Mutating a minibinder against a DUF1697 protein from Subtercola

We began with a helical minibinder of 92 residues, modelled with its third and fourth helices lying against the target, a DUF1697 domain-containing protein from Subtercola.

The target sequence: MPQHVYVGLVRGINVGTANQVGMNDFRGVFETLGYTEVKTLLRSGNVVFSAAHPLTAADVAAIEKRFTQVAEFSAHFVILSGADFLEITDENPLLAVATDPSRLVVAYLPATSDARAALTSTSLTIPDPDSVSPDVLAVGPRAVYVWCPNGISKSTVPPSFWRQLGPAYTARNVNTAAKLAALVRARL

The starting binder: GYGDIDVAAMTNAEVRELGARLREGFKAVVRAVREHPELREDPKLNFLYESSKVFLPVFKIILAEKDEAKRDEMLRQHVAFLVRWLDRFDRN

Computed backbone of the complex, before any changes:
């Protein structure tokens, strides 16, 4: 019986001394809720898992609630079907010039109508390309892509752009995205 | 339409020509919108204008590459992606 493959992403865990969560505990969030084939990747909040049925908004809320119980702090999760994750990752317009995949970033948004509407809204202010140079910023229908030739920590994309996306987007570099994509493909 | 274009089957010279036409097309949209800002109310023109903010800087980086073989490889990848990007929008 085919399972539904999902990718989960959370940001702001295991950075510095605050918001620490062990990877066994992180995996346990999903296992306790009945998800299977749960595999975490690195310590930055990446997980691939299988569900018996397509996930709903209530399922995402239950994941967040269980995470809060285990971690003793709250965080927003981006939960994407494996197929959506692969499509978003493959729709990256910046691959031709991104010679260092650790400096090419994908910001994933929740699979909700509100998050998708934010990216296509006529009120979304996208910075002029000259103002963010040497970075290249690309806003897609389901994600944001940034080429940071001087490194992610030196990104010139202003915080005001990111604030327009709400609190839930989660960014990963293409090295991490590629490893997650490989885990998804192995389960399809 | 863009859906009929198979970039993998094209020569480097053909890719350079298509790339030049796409680049000039984006530049023309930018000029038109700067002269007539109300054109952004048209969803297709606005899509092309916003797309230009990505694709023109990428073209600039590619065309600055001095190694001809590397430049042609980068250009082929970029043009192939751009054709799919434009095709997807034309289909909704």
């Amino acid at each position: 019986m085919p399972q539904h493959v999902y990718v989960g992403l959370v940001r702001g865990i295991n950075v510095g001394t605050a918001n620490q969560v062990g990877m066994n505990d992180f995996r346990g969030v999903f296992e306790t809720l009945g998800y299977t084939e749960v595999k975490t990747l690195l310590r930055s909040g990446n997980v691939v898992f299988s569900a018996a049925h397509p996930l709903t908004a209530a399922d995402v809320a239950a994941i967040e609630k269980r995470f809060t119980q285990v971690a003793e702090f709250s965080a927003h999760f981006v939960i994407l079907s494996g197929a959506d994750f692969l499509e978003i990752t493959d729709e990256n317009p910046l691959l031709a010039v991104a010679t260092d995949p650790s400096r090419l970033v994908v910001a994933y948004l929740p699979a909700t109508s509100d998050a998708r509407a934010a990216l296509t809204s006529t009120s979304l202010t996208i910075p002029d390309p000259d103002s963010v140079s040497p970075d290249v910023l690309a806003v897609g229908p389901r994600a944001v892509y940034v080429w940071c030739p001087n490194g992610i920590s030196k990104s010139t994309v202003p915080p005001s752009f990111w604030r327009q996306l709400g609190p839930a987007y989660t960014a990963r570099n293409v090295n991490t995205a590629a490893k997650l994509a490989a885990l998804v493909r192995a389960r399809l | 339409g863009y859906g009929d274009i198979d970039v993998a089957a094209m020569t480097n010279a053909e890719v350079r020509e298509l790339g030049a036409r796409l680049r000039e097309g984006f530049k023309a949209v930018v000029r038109a919108v700067r002269e007539h800002p109300e054109l952004r109310e048209d969803p297709k023109l606005n899509f092309l204008y916003e797309s230009s903010k990505v694709f023109l800087p990428v073209f600039k980086i590619i065309l600055a590459e001095k190694d001809e073989a590397k430049r042609d490889e980068m250009l082929r990848q970029h043009v192939a992606f751009l054709v799919r990007w434009l095709d997807r929008f034309d289909r909704n």

From the third helix, Lys53 rested on the target's Pro129, and Val54 on its Pro93 and Ala138. The binder's Val58, Ile61, Ile62 and Met74 gathered around Val97 in a target loop. From the fourth helix, Gln77 met the target's Leu95 and Ala96, while Phe81 covered its Glu91, Asn92 and Pro93.

Every structure and outcome here was computed, and none was confirmed by experiment. Each round made one mutation in the parent sequence, the best binder up to that point.

We first took F81M, which, if tested, should come out level with the parent sequence. Methionine covered the target's Glu91, Asn92 and Pro93 as the ring had, so a long nonpolar chain could apparently stand in. Elsewhere, the binder's Trp85 reached the target's Gly140, but its Arg88 neared the target's like-charged Arg142. Phe81 stayed.

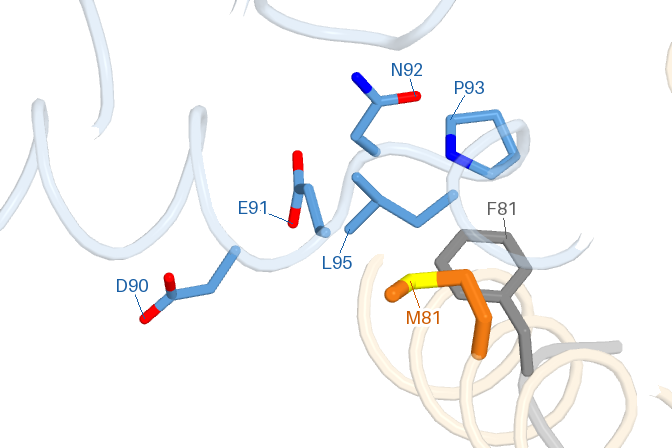
F81M beside the target's Glu91, Asn92 and Pro93, with the old side chain gray, the new one orange and target residues blue. The close-ups each come from a single predicted structure, whose polar contacts are dashed; the text goes by what most predictions agree on, which may be fewer bonds.

With K53E, the predicted association seemed to hold. Lysine had leaned on the target's Pro129, whereas glutamate found no lasting partner, and the binder's Gln77 left the target's Leu95. Lysine had presumably contributed little, but with nothing gained, it remained.

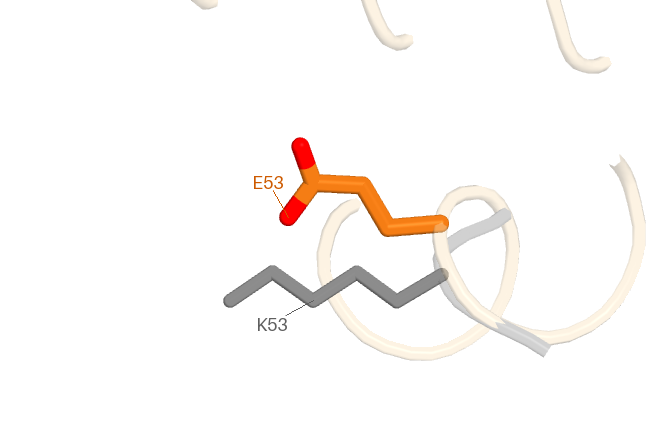
K53E, with the old binder laid onto the new pose and no target residue near enough to draw.

Carrying Q77A, the modelled complex appeared as stable as that of the parent sequence. Glutamine had spanned the target's Leu95 and Ala96; alanine reached only Ala96, and the pose shifted. The longer side chain looked dispensable, though the parent sequence kept it.

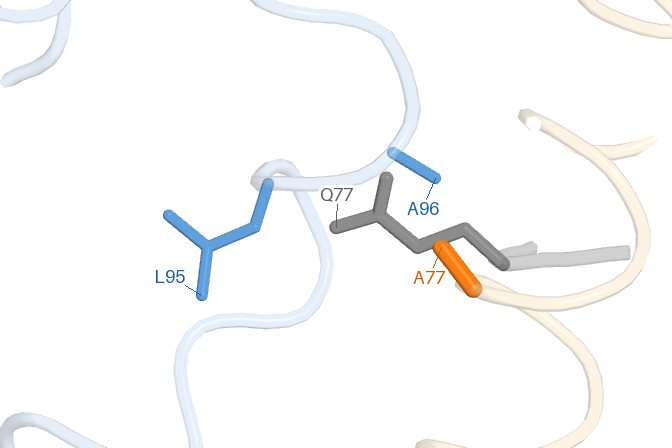
Q77A next to the target's Leu95 and Ala96.

Next came V58Y, predicted to finish far behind the parent sequence. Valine had sat against the target's Val97, but with tyrosine the binder could not be placed reliably. That left no new contacts to read, though a large ring may simply not fit this hydrophobic cluster. The mutation was dropped.

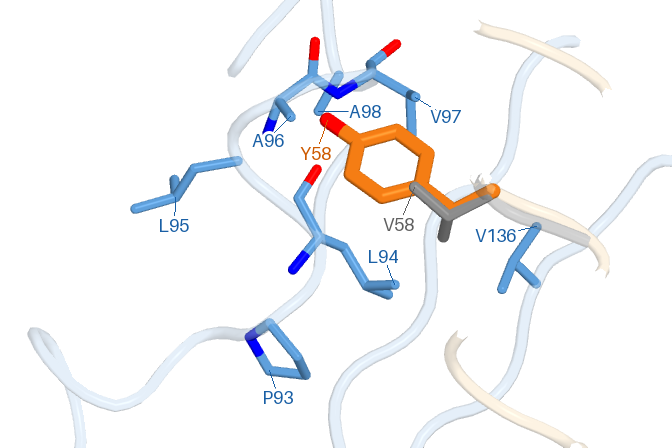
V58Y laid onto the earlier design's pose, near the target's loop from Pro93 to Ala98 and its Val136.

With K53R, the computed association seemed to improve. Arginine kept lysine's contact with the target's Pro129 and added a salt bridge to its Asp128. The binder's Phe47 and Glu50 also gained contacts with the target's Pro141 and Ile126, respectively, while Gln77 let go of the target's Leu95. Since lysine and glutamate had fared alike, the gain probably owed more to the reach and shape of arginine's guanidinium group than to charge alone. K53R entered the parent sequence.

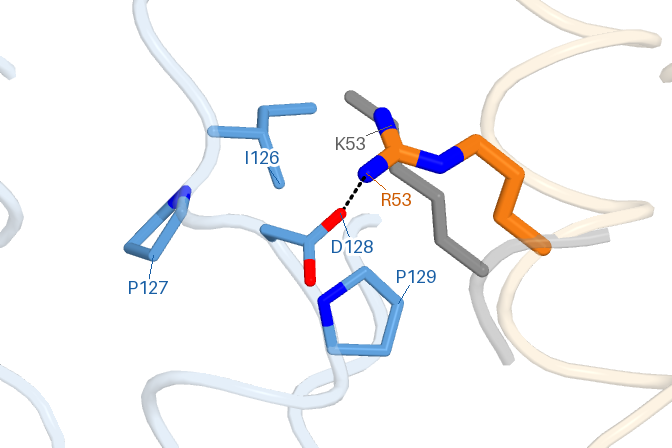
K53R alongside the target's Ile126, Pro127, Asp128 and Pro129.

Carrying F47Y, the complex was predicted to be about as stable as before. On the third helix, phenylalanine had lain over the target's Gly140 and Pro141; tyrosine merely grazed those residues and Val139. The looser contact carried no evident cost, and Phe47 was retained.

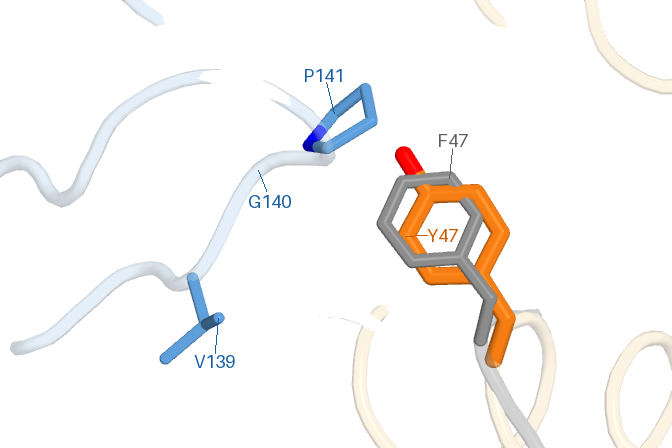
F47Y by the target's Val139, Gly140 and Pro141.

If M74F were tested, we would expect it to fall far behind the parent sequence. Methionine had nestled against the target's Val97, while phenylalanine only brushed Ala96. Farther off, the binder's Arg53 traded its salt bridge for hydrogen bonds to the target backbone at Ile126 and Pro127, and the Phe47–Pro141 and Glu50–Ile126 contacts between binder and target vanished. A rigid ring, unable to bend like methionine, may have nudged the whole binder. Met74 stayed.

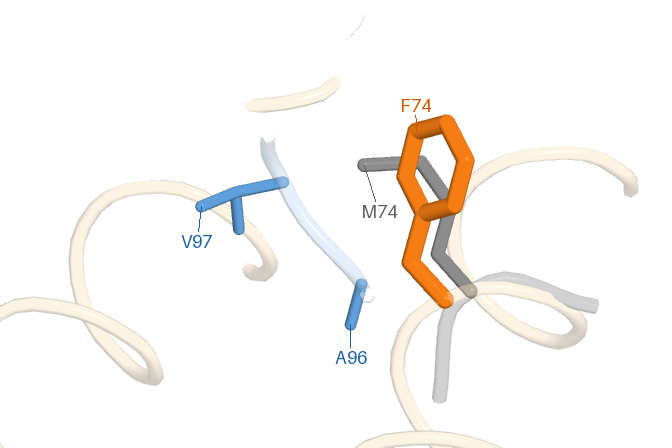
M74F near the target's Ala96 and Val97.

With F81A, the predicted association seemed to deteriorate. Alanine held on to the target's Glu91 but lost Asn92 and Pro93. Contacts gained by the binder's Pro43, Phe47 and Gln77, with the target's Thr122, Thr120 and Leu95 respectively, did not compensate. Recalling that methionine was tolerated, we could infer a need for nonpolar bulk, aromatic or otherwise. The mutation was discarded.

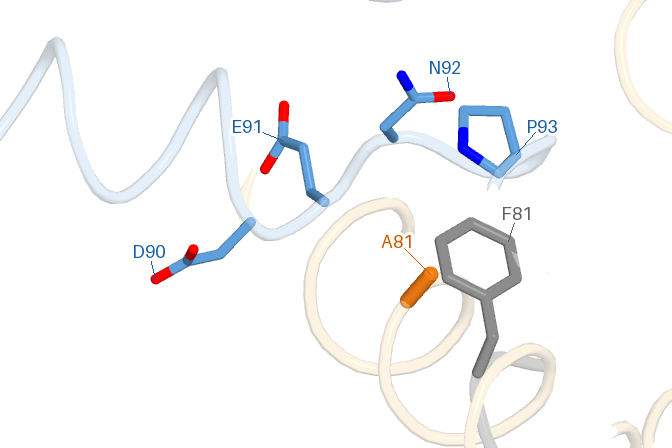
F81A facing the target's Asp90, Glu91, Asn92 and Pro93.

Carrying H78F, the modelled complex appeared far more stable than that of the parent sequence. Histidine, on the fourth helix, had made only glancing contact with the target's Pro93 and Ala96, and phenylalanine did the same, so the contacts did not explain the gain. A less polar ring might suit those nonpolar neighbours or steady the binder itself, but that was conjecture. H78F joined K53R in the parent sequence.

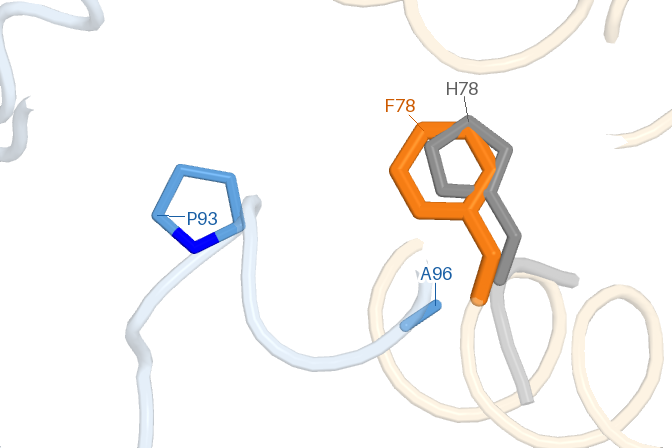
H78F near the target's Pro93 and Ala96.

Then came F47L, which by prediction should trail the parent sequence by a wide margin. Phenylalanine had covered the target's Gly140 and Pro141; leucine made no consistent contact, and the binder's Arg53 came off the target's Pro129. Tyrosine had been tolerated, suggesting that this glycine–proline surface favored a flat ring over a branched chain. Phe47 remained.

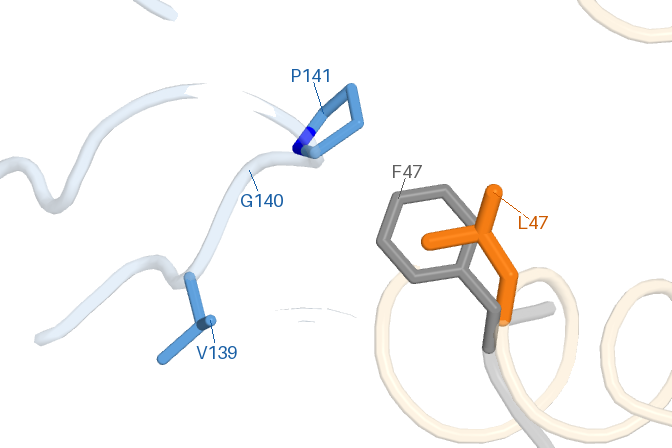
F47L opposite the target's Val139, Gly140 and Pro141.

With P57T, the modelled association seemed to improve. Proline had only skimmed the target's Pro129, whereas threonine settled against Val136 on a target strand. The new contact may have helped, as may the removal of a proline from the third helix, since threonine can donate the backbone hydrogen bond that proline cannot. P57T was carried forward.

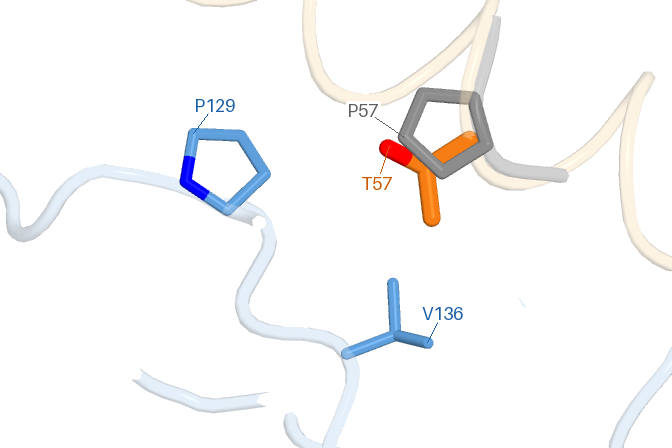
P57T with the target's Pro129 and Val136.

Carrying Q77M, the computed complex appeared as stable as that of the updated parent sequence. Glutamine was again touching the target's Leu95 and Ala96, and methionine did likewise, while the binder's Val54 picked up the target's Leu137. A greasier side chain apparently earned nothing here, so Gln77 stayed.

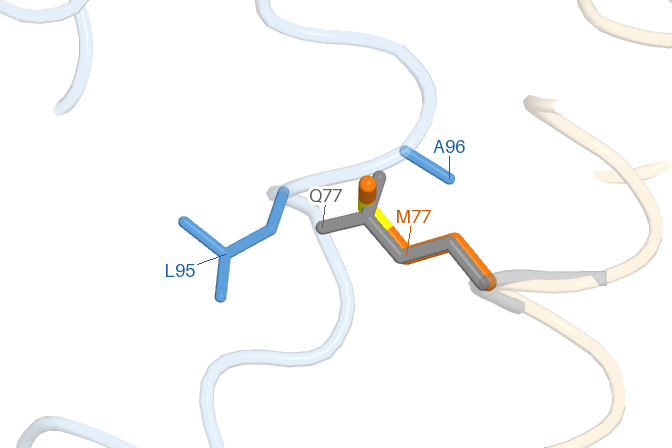
Q77M beside the target's Leu95 and Ala96.

If T57F were tested, it would be expected to draw level with the parent sequence. Phenylalanine kept threonine's contact with the target's Val136 and extended to Pro129 and Asp130, without benefit. Two quite different residues thus did equally well, perhaps because both reached Val136 and neither was proline. Thr57 was kept.

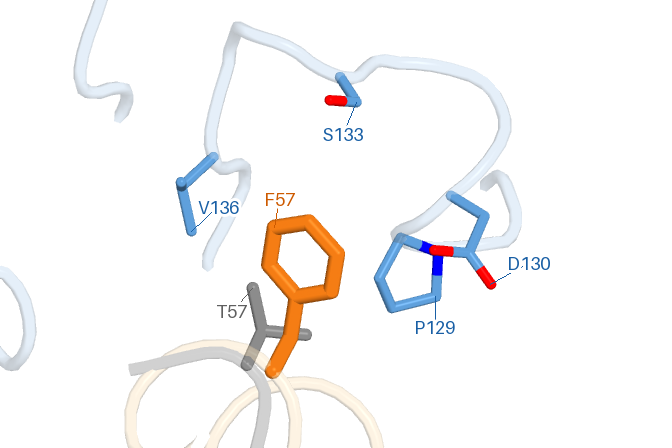
T57F among the target's Pro129, Asp130, Ser133 and Val136.

With F47Y, now in a binder that also held Phe78 and Thr57, the predicted association seemed to hold. Where phenylalanine had touched the target's Gly140 and Pro141, tyrosine retained Pro141. Again the ring seemed to matter and the hydroxyl to add nothing, and the parent sequence was unchanged.

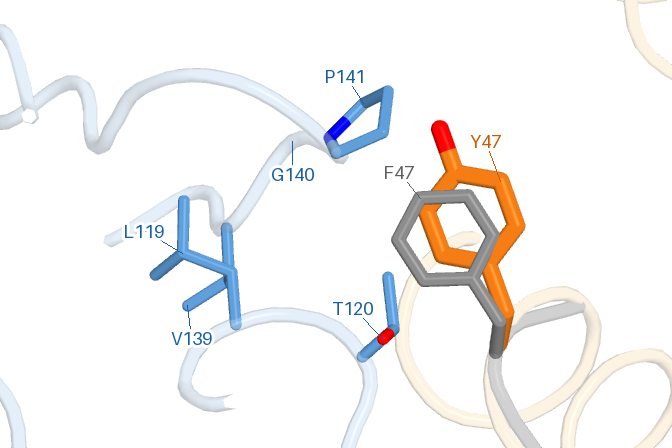
F47Y near the target's Leu119, Thr120, Val139, Gly140 and Pro141.

Carrying Q77K, the complex appeared, in the model, as stable as before. Lysine kept glutamine's contact with the target's Ala96 but lost Leu95, and the binder's Val54 gained the target's Leu137. The positive charge found no partner, and the mutation was not adopted.

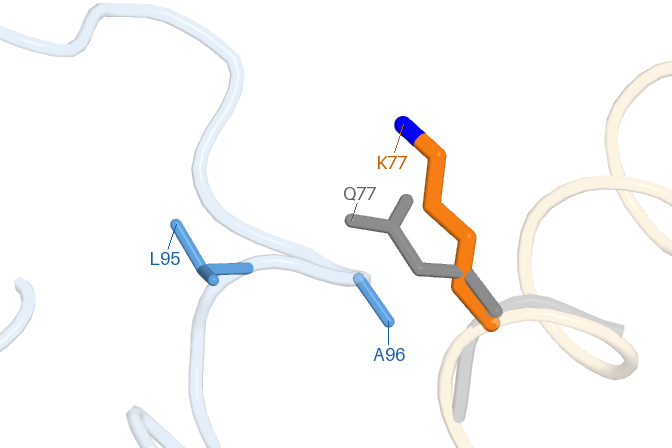
Q77K against the target's Leu95 and Ala96.

Q77R, if tested, should also come out level with the parent sequence, according to the prediction. Arginine lay along the target's Leu95 and Ala96, as glutamine had, and formed no salt bridge. The position seemed largely indifferent to size and polarity, and Gln77 stayed.

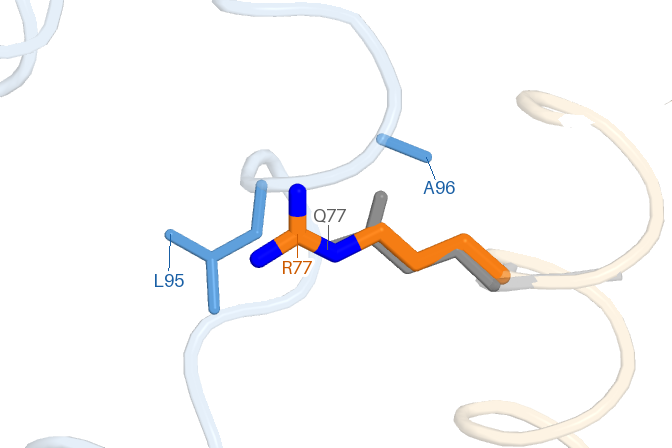
Q77R alongside the target's Leu95 and Ala96.

The best design overall therefore carried K53R, P57T and H78F. It was predicted to bind far better than the starting design, with a confidently modelled interface.

Its sequence: GYGDIDVAAMTNAEVRELGARLREGFKAVVRAVREHPELREDPKLNFLYESSRVFLTVFKIILAEKDEAKRDEMLRQFVAFLVRWLDRFDRN

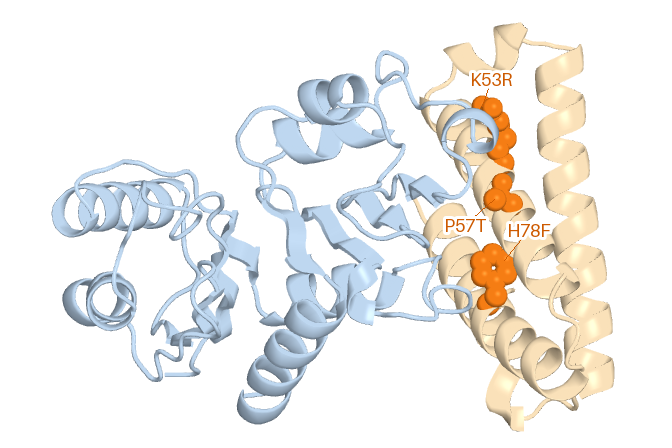
The whole final complex, with the target pale blue, the binder pale orange and the side chains changed by K53R, P57T and H78F as orange spheres.

So what did this target want from a binder? Along the third helix, the predictions favored an aromatic ring at position 47 for the target's Gly140 and Pro141, arginine at 53 for its Asp128 and Pro129, and threonine or phenylalanine at 57 for its Val136. Along the fourth, they favored a large nonpolar side chain at 81, over the target's Glu91 to Pro93, and phenylalanine at 78, a large gain that the contacts left unexplained. Position 77 accepted everything tried.

Around the target's Val97, the predictions favored keeping the binder's aliphatic cluster, including Met74 and the untested Ile61 and Ile62. The final model also showed a salt bridge from the binder's Arg88 to the target's Glu91, which no mutation probed directly. The choices to avoid, on this computed evidence, were bulky rings at 58 and 74, leucine at 47, proline at 57 and a side chain as small as alanine at 81.